# Editing a minibinder against a cyanobacterial glutathione S-transferase family protein

The binder covers a surface made of both helices and loops on its target, a glutathione S-transferase family protein from Cyanobacteriota. In one region, leucine, methionine and aromatic side chains lie among serines. In another, a phenylalanine adjoins a loop containing aspartate and glycine.

Target sequence: MLKLYHNPISANSRRVWVALLEKDIPFEQVIVKLDGDQFAPEFVEISPFHHIPVLVDGDFILVESLAILDYLEAKYSQTPLLPTDAKALATVRMVEMVTVNELSPILTRLSSEIMGFTKEPEKLEQAKQKAHKVLNFFEGLLGGHPYFISNCLTRADIVAGTMIPWLPSLGVPLDEYPKLKYCSELTQLI

The starting binder has 64 residues and three helices: SEQEEIDKKSLEKAKELLEEFKEKGLTDEEKRKIFKRIGKVLKKLSPDALILVAVEIDYVLYNH

Here is the predicted structure of the unmutated complex.
């Protein structure tokens, strides 16, 4: 039985959780409480960097949400979340990496300003402008389709869908991006 | 509203605890104790306020 060590409030955890549900894979959900469980000695043995999610498959322990998604794709091929066409596959991976490399730092900047860890109004405005650039880019990729790859749910929709719905709470409304707003609502778990 | 006042006080407390967590030289046990206090604060937050702290926790812990 697969074990998923995660907490649903973590966007990175939700990537793996949604993929397991979409692929209809049986798993044991092991909740890691955001009250210090990530630093417990027994958790550090399977996640030495204190990270979630962690997937455990017998003696195989795997960290890093995107690597876990690759493992699940290779092992459970009945419900693929990656296309085989080269351009479509590259597009899925591009959306994943833009989410991780561009969007995640933007969310952190926005949250830090709202919570008062930083008081840097020029950098806040730059982060909002960068958010609109990412959203415009993603809106364009969707075109007239419900998902990034036409009518097919892929890892692109799952990975981006864990962060995009948080943007309104961080001061970036989605009203200008109706296709993304609709798409992100399909993947909400909170 | 009452929830807005709870959120304001709780976010300020979460900010203080996360600043304490970022101090250099903490042991895993000391970090665990700080996060136990954060966990109590999280239970009081509205969904919108929880998102703010969740983003910060993912950043601080480098969750991937």
């Amino acid at each position: 039985m697969l074990k998923l060590y995660h907490n649903p409030i973590s966007a990175n955890s939700r990537r793996v959780w949604v993929a397991l549900l979409e692929k209809d894979i049986p798993f044991e959900q092991v909740i890691v409480k955001l009250d210090g469980d990530q630093f417990a000695p027994e958790f550090v043995e399977i996640s030495p960097f204190h990270h979630i999610p962690v997937l455990v498959d017998g003696d195989f322990i795997l960290v890093e949400s995107l690597a876990i998604l690759d493992y699940l794709e290779a092992k459970y091929s009945q419900t693929p979340l990656l296309p085989t066409d080269a351009k479509a596959l590259a597009t899925v991976r591009m959306v994943e990496m833009v989410t991780v490399n561009e969007l995640s730092p933007i969310l952190t900047r926005l949250s830090s300003e709202i919570m008062g860890f930083t008081k840097e109004p020029e950098k806040l405005e730059q982060a909002k402008q960068k958010a609109h650039k990412v959203l415009n880019f993603f809106e364009g990729l969707l075109g007239g389709h419900p998902y990034f790859i036409s009518n097919c749910l892929t890892r692109a929709d799952i990975v981006a869908g864990t962060m995009i719905p948080w943007l309104p709470s961080l001061g970036v409304p989605l009203d200008e991006y109706p296709k993304l707003k609709y798409c992100s609502e399909l993947t909400q778990l909170i | 509203s009452e929830q807005e006042e709870i959120d304001k006080k709780s976010l300020e407390k979460a900010k203080e605890l996360l600043e304490e967590f970022k101090e250099k030289g903490l042991t895993d046990e000391e970090k665990r104790k700080i996060f136990k206090r954060i966990g109590k604060v999280l239970k009081k937050l509205s969904p919108d306020a929880l998102i703010l702290v969740a983003v910060e926790i993912d950043y601080v812990l480098y969750n991937h």

All structures and binding effects here are computed, and none is measured. Each trial edits the binder and is compared with the baseline, the best design so far.

## Helix 2 and the surface around target Phe39

Trial 1 changes Leu11 to Met, Lys31 to Met and Phe35 to Leu, and predicted affinity is lower. On helix 1, Met11 only grazes target Met115, as leucine does. On helix 2, Met31 stays against target Phe39, while Leu35 keeps target Asp35 and Phe39 and adds Gly36. Contacts shift elsewhere too, and binder Asp58 loses its hydrogen bond to target Ser10. Giving up an aromatic partner for target Phe39 may be costly, but the edits cannot be separated. The baseline stands.

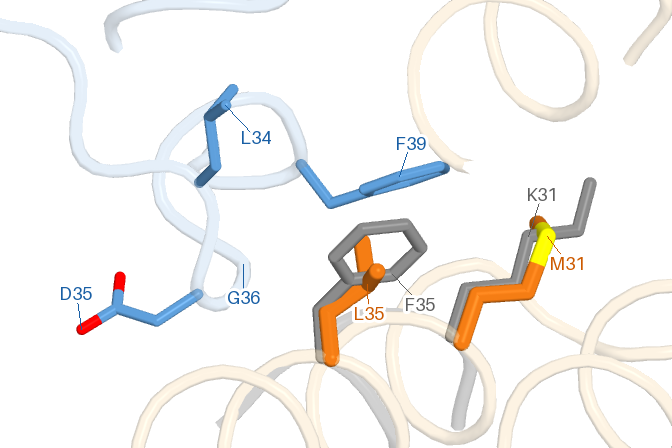
Phe35 to Leu and Lys31 to Met, with old side chains gray, new ones orange, and target Leu34, Asp35, Gly36 and Phe39 blue. In every panel, a dashed line is a polar contact in that particular model; the description keeps to bonds found in a majority of the models.

## Helices 1 and 3 along target Leu107 through Phe117

In trial 2, Ala14 to Ser and Glu56 to Asp give a design that ranks far worse. In the baseline, Ala14 on helix 1 hardly reaches target Met115, whereas Glu56 on helix 3 hydrogen-bonds to target Ser111 and Ser112 and lies against Phe117. The edited binder cannot be placed reliably, so its contacts are unknown. Aspartate is one carbon shorter and may lack the necessary reach, though Ser14 could also contribute.

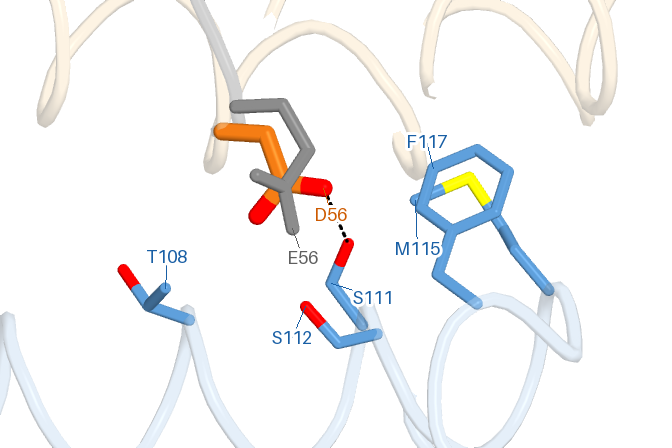
Glu56 to Asp beside target Ser111, Ser112, Met115 and Phe117.

Trial 3 makes a single edit, Val55 to Ile, and predicted affinity is higher. This helix 3 residue keeps its contacts with target Leu107, Thr108, Ser111 and Trp166 and now reaches Leu170. Isoleucine retains valine's branching and adds a carbon, which probably fills this largely hydrophobic pocket better. Some packing is lost elsewhere, while binder Glu56 gains target Met115. Ile55 enters the baseline.

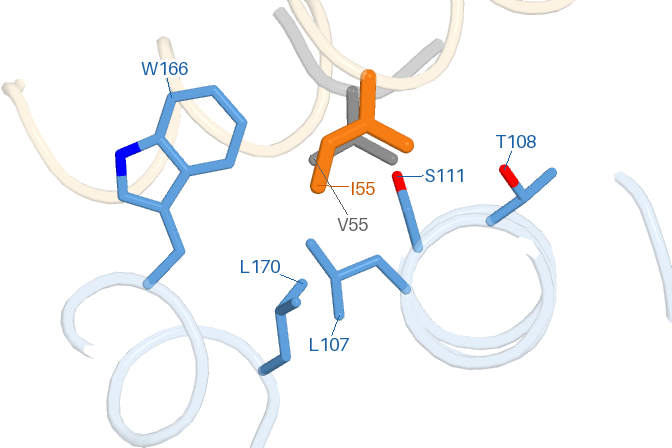
Val55 to Ile among target Leu107, Thr108, Ser111, Trp166 and Leu170.

With Leu18 to Ala and Asp28 to Arg, trial 4 ranks far worse. Before the edits, Leu18 on helix 1 rests on target Phe117, and Asp28 on helix 2 just brushes target Phe39 and His50. Afterward, no dependable bound arrangement emerges. Alanine plausibly leaves the aromatic ring poorly covered, but the charge reversal is another possible cause.

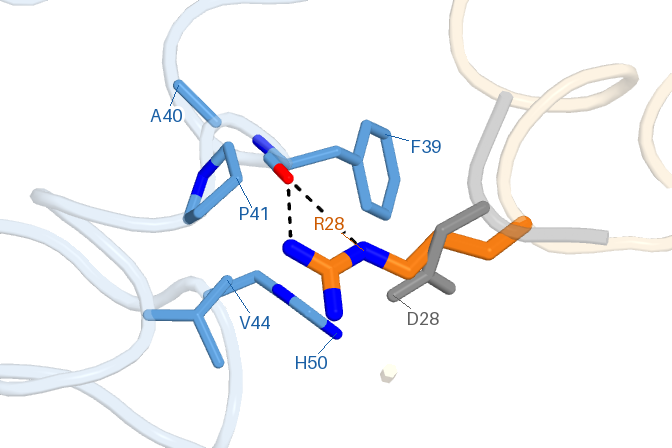
Asp28 to Arg near target Phe39, Ala40, Pro41, Val44 and His50.

Trial 5 pairs Leu52 to Trp with Glu56 to Met, and the design ranks better. On helix 3, Trp52 keeps target Ile114 and Met115, trades packing against Ser111 for Leu170, and adds a hydrogen bond to the backbone of target Ser169. Met56 gives up glutamate's hydrogen bonds but still lies across target Ser111, Ser112, Met115 and Phe117. A neutral chain may be easier to bury there than a carboxylate, or the larger ring may supply the gain. Both edits carry forward.

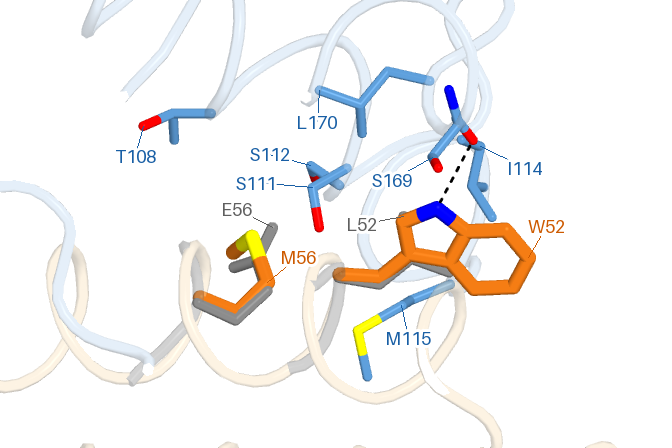
Glu56 to Met and Leu52 to Trp with target Ser111, Ser112, Ile114, Met115, Ser169 and Leu170.

Trial 6 combines Trp52 to Ile, Ala54 to Val and Tyr62 to Arg. Predicted affinity is higher. Ile52 sits against target Ser111, Ile114 and Met115, without tryptophan's hydrogen bonds or its reach to Leu170. Further along helix 3, Val54 keeps target Ile9 and Arg62 keeps target His51. The contacts do not explain the gain, although valine may fit more snugly than alanine. All three edits join the baseline.

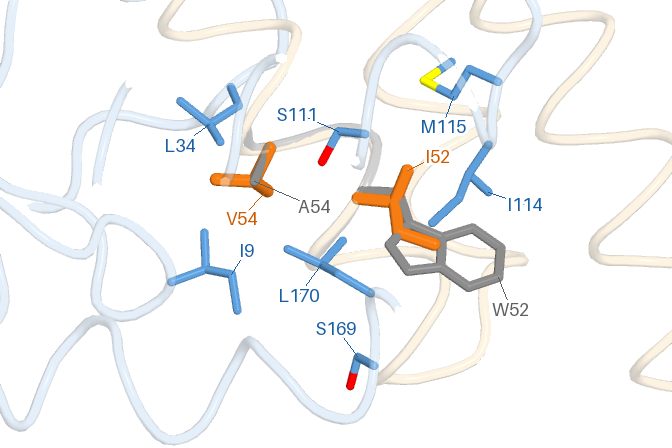
Trp52 to Ile and Ala54 to Val with target Ile9, Leu34, Ser111, Ile114 and Met115.

Lys15 to Arg and Arg62 to Lys, in trial 7, leave predicted affinity essentially unchanged. Arg15 on helix 1 still covers target Met115, Gly116 and Phe117, adding a hydrogen bond to the Met115 backbone. Lys62 remains against target His51. Both edits preserve a long, positively charged side chain, which may be why they matter little together. Neither is kept.

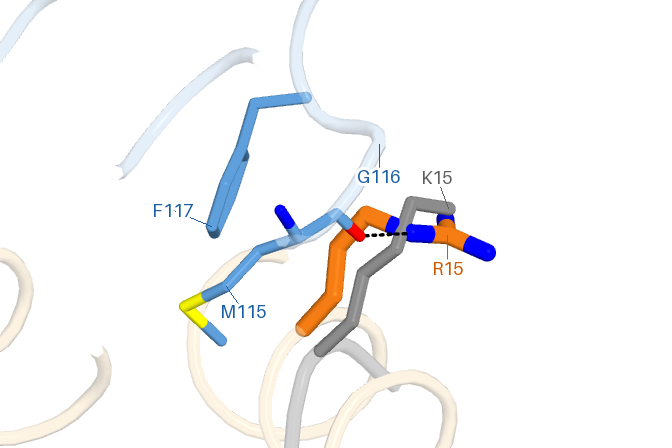
Lys15 to Arg beside target Met115, Gly116 and Phe117.

## Helix 3 from target Trp166 to His51

Trial 8 changes Ile52 to Thr, Leu61 to Val and His64 to Asn, and it ranks about the same. Thr52 retains target Ser111, Ile114 and Met115, and Val61 retains target Phe39. The binder's last residue has no lasting contact in either form. Threonine branches like isoleucine and may preserve enough of its shape for this partly polar site. The baseline is unchanged.

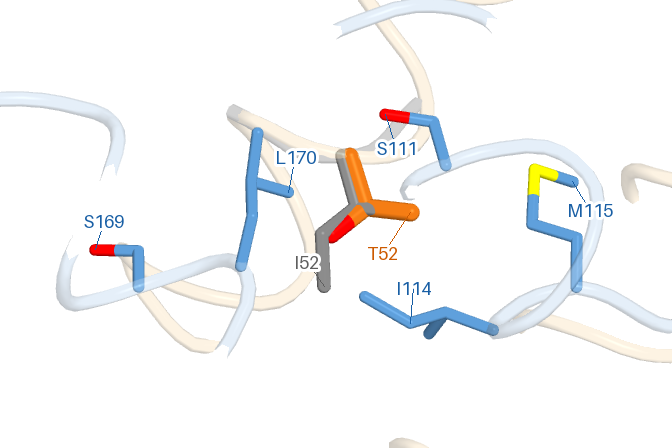
Ile52 to Thr with target Ser111, Ile114, Met115, Ser169 and Leu170.

In trial 9, Ile55 to Met and Arg62 to Glu lower predicted affinity. Met55 keeps target Leu107 and Trp166 but loses Ser111 and Leu170, although binder Ile52 picks up the latter. Glu62 only skims target His51, where arginine rests against it. A flexible, unbranched chain may fill the pocket less well than isoleucine, but the charge reversal could share the blame.

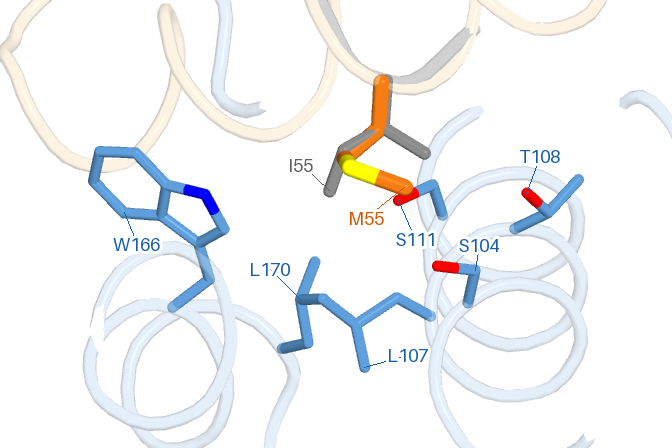
Ile55 to Met among target Leu107, Ser111, Trp166 and Leu170.

## The loops at target Gly36 and Phe117, and the helix 3 contacts

Trial 10 introduces Leu18 to Gly, Arg32 to Leu and Asp48 to Ser, and the design ranks far worse. Gly18 scarcely meets target Phe117. Leu32 on helix 2 keeps target Gly36 and Phe39 but loses Ala40 and arginine's hydrogen bond to the Gly36 backbone. Ser48 on helix 3 loses aspartate's hydrogen bond to target Ser169 and most of that contact. Any of these losses could matter, and glycine may also destabilize helix 1.

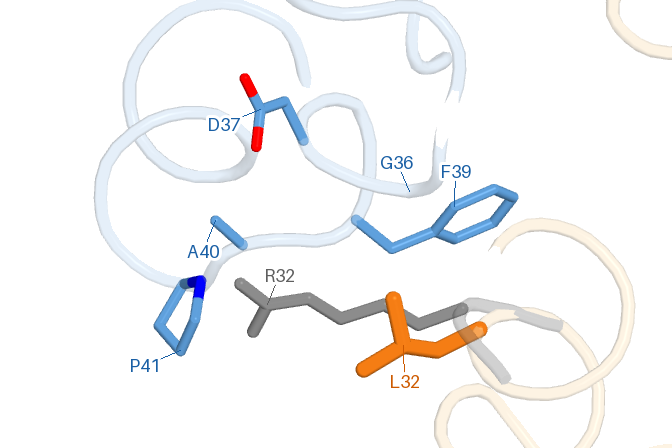
Arg32 to Leu beside target Gly36, Asp37, Phe39 and Ala40.

After Leu18 to Phe and Glu19 to Leu, trial 11 ranks level with the baseline. Both helix 1 positions stay against target Phe117, and Phe18 also reaches target Met115. Binder Lys15 gains a hydrogen bond to the backbone of target Gly116, while binder Val53 loses target Met115. This patch seems to accept more hydrophobic surface without rewarding it. The edits are not retained.

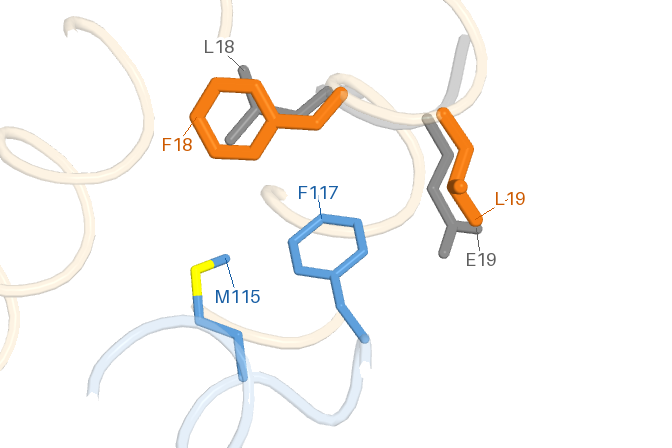
Leu18 to Phe and Glu19 to Leu with target Met115 and Phe117.

Trial 12 brings together Arg32 to Tyr, Ile52 to Arg and Met56 to Lys. Predicted affinity is much lower. Tyr32 retains only packing against target Gly36, and binder Phe35 and Lys36 both lose target Asp35. Arg52 gains hydrogen bonds to target Ser111 and Ser169, and Lys56 gains one to target Ser112. The cost of placing positive charges against target Ile114, Met115 and Phe117 may outweigh these bonds, though the losses on helix 2 are an equally plausible cause.

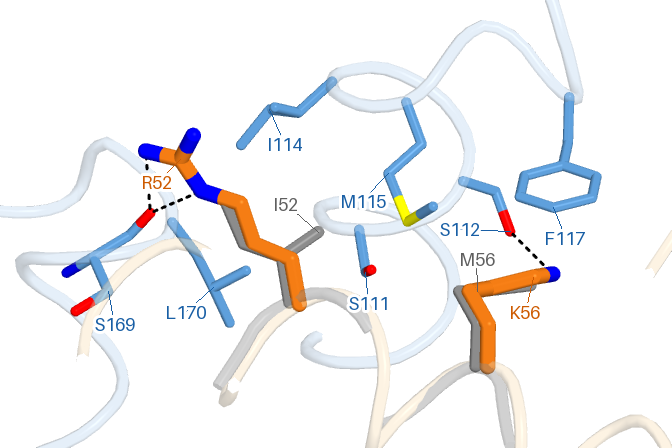
Met56 to Lys and Ile52 to Arg with target Ser111, Ser112, Ile114, Met115, Phe117 and Ser169.

Phe35 to Met, Ile52 to Leu and Ile55 to Ala make up trial 13, which ranks far worse. Met35 trades target Phe39 for Gly36, and binder Lys36 loses its backbone hydrogen bond with target Asp35. Leu52 keeps isoleucine's partners and adds target Leu170 and a backbone hydrogen bond to Ser111. Ala55 loses target Leu107 and Leu170 and only grazes Ser111 and Trp166. An underfilled pocket fits the earlier results at position 55, but this trial does not isolate it.

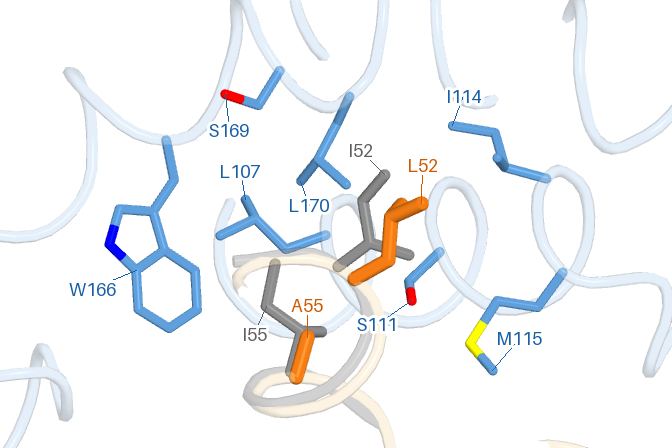
Ile52 to Leu and Ile55 to Ala among target Leu107, Ser111, Met115, Trp166 and Leu170.

Trial 14 changes Leu11 to Glu and Arg32 to Gln, giving lower predicted affinity. Leu11 lies against target Met115 in this baseline, whereas Glu11 makes only faint contact with target Ile114 and Met115. Gln32 preserves the hydrogen bond to the backbone of target Gly36, along with packing on Gly36 and Phe39, but loses Ala40. Either a charge beside a nonpolar patch or glutamine's shorter reach could be responsible.

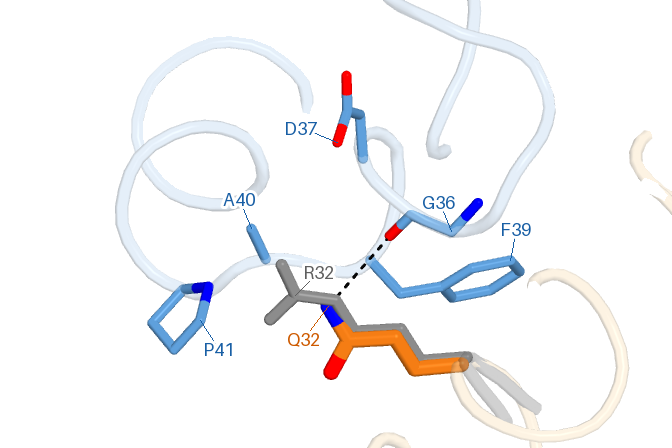
Arg32 to Gln beside target Gly36, Asp37, Phe39 and Ala40.

Trial 15 tests Leu18 to Met alone, and predicted affinity holds steady. Met18 takes leucine's place against target Phe117. Elsewhere, binder Ile52 gains target Leu170 and binder Phe35 loses target Asp35. A hydrophobic chain of similar size appears sufficient here, and the baseline keeps Leu18.

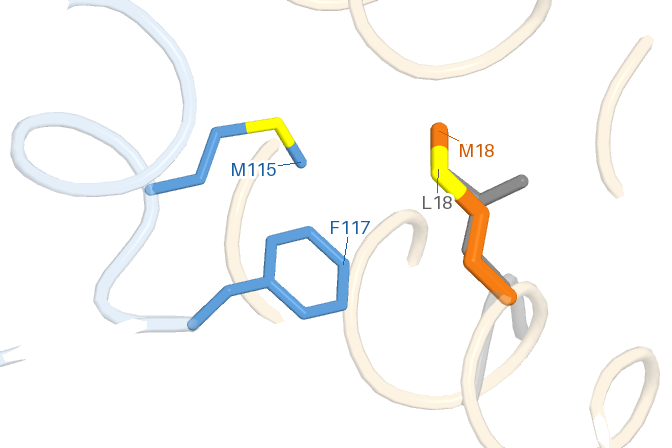
Leu18 to Met with target Met115 and Phe117.

## The whole interface

The best design comes from trial 6. It ranks far better than the start, and its interface is predicted with confidence. Its net edits, all on helix 3, are Leu52 to Ile, Ala54 to Val, Val55 to Ile, Glu56 to Met and Tyr62 to Arg.

Final sequence: SEQEEIDKKSLEKAKELLEEFKEKGLTDEEKRKIFKRIGKVLKKLSPDALIIVVIMIDYVLRNH

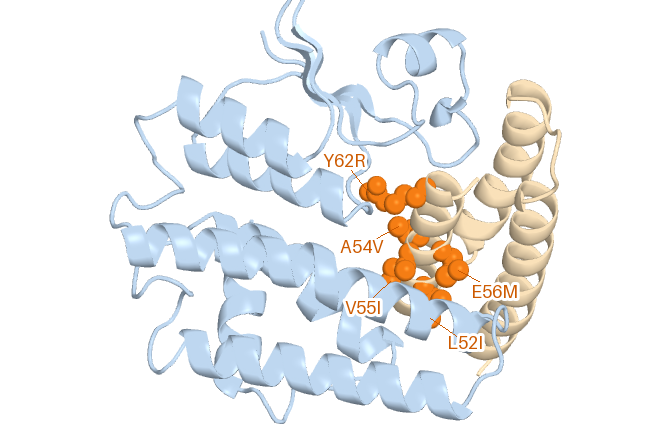
The final complex, with the target pale blue, the binder pale orange, and side chains that differ from the start as orange spheres.

The predictions favor a largely hydrophobic face on helix 3. The clearest preference is for branched Ile55 in the pocket formed by target Leu107, Ser111, Trp166 and Leu170, the only gain traced to a single edit. Combined edits support uncharged residues at binder positions 52 and 56 around target Met115, with varied shapes tolerated at 52 and a long chain at 56. They also support Val54 against target Ile9, and arginine or lysine at 62 beside target His51.

On the other helices, the favored designs cover target Phe117 with leucine, methionine or phenylalanine at position 18. They also keep Leu11 by target Met115, Phe35 against target Phe39, and Arg32 reaching from the backbone of target Gly36 to Ala40.

The predictions argue against very small residues at 18 or 55, aspartate or lysine at 56, arginine at 52, glutamate at 11 or 62, and replacing Arg32. Each of these cautions comes from trials with several edits, so the individual costs remain uncertain. Added hydrogen bonds do not reliably raise predicted affinity, and well-fitted nonpolar packing appears to be the better guide on this surface.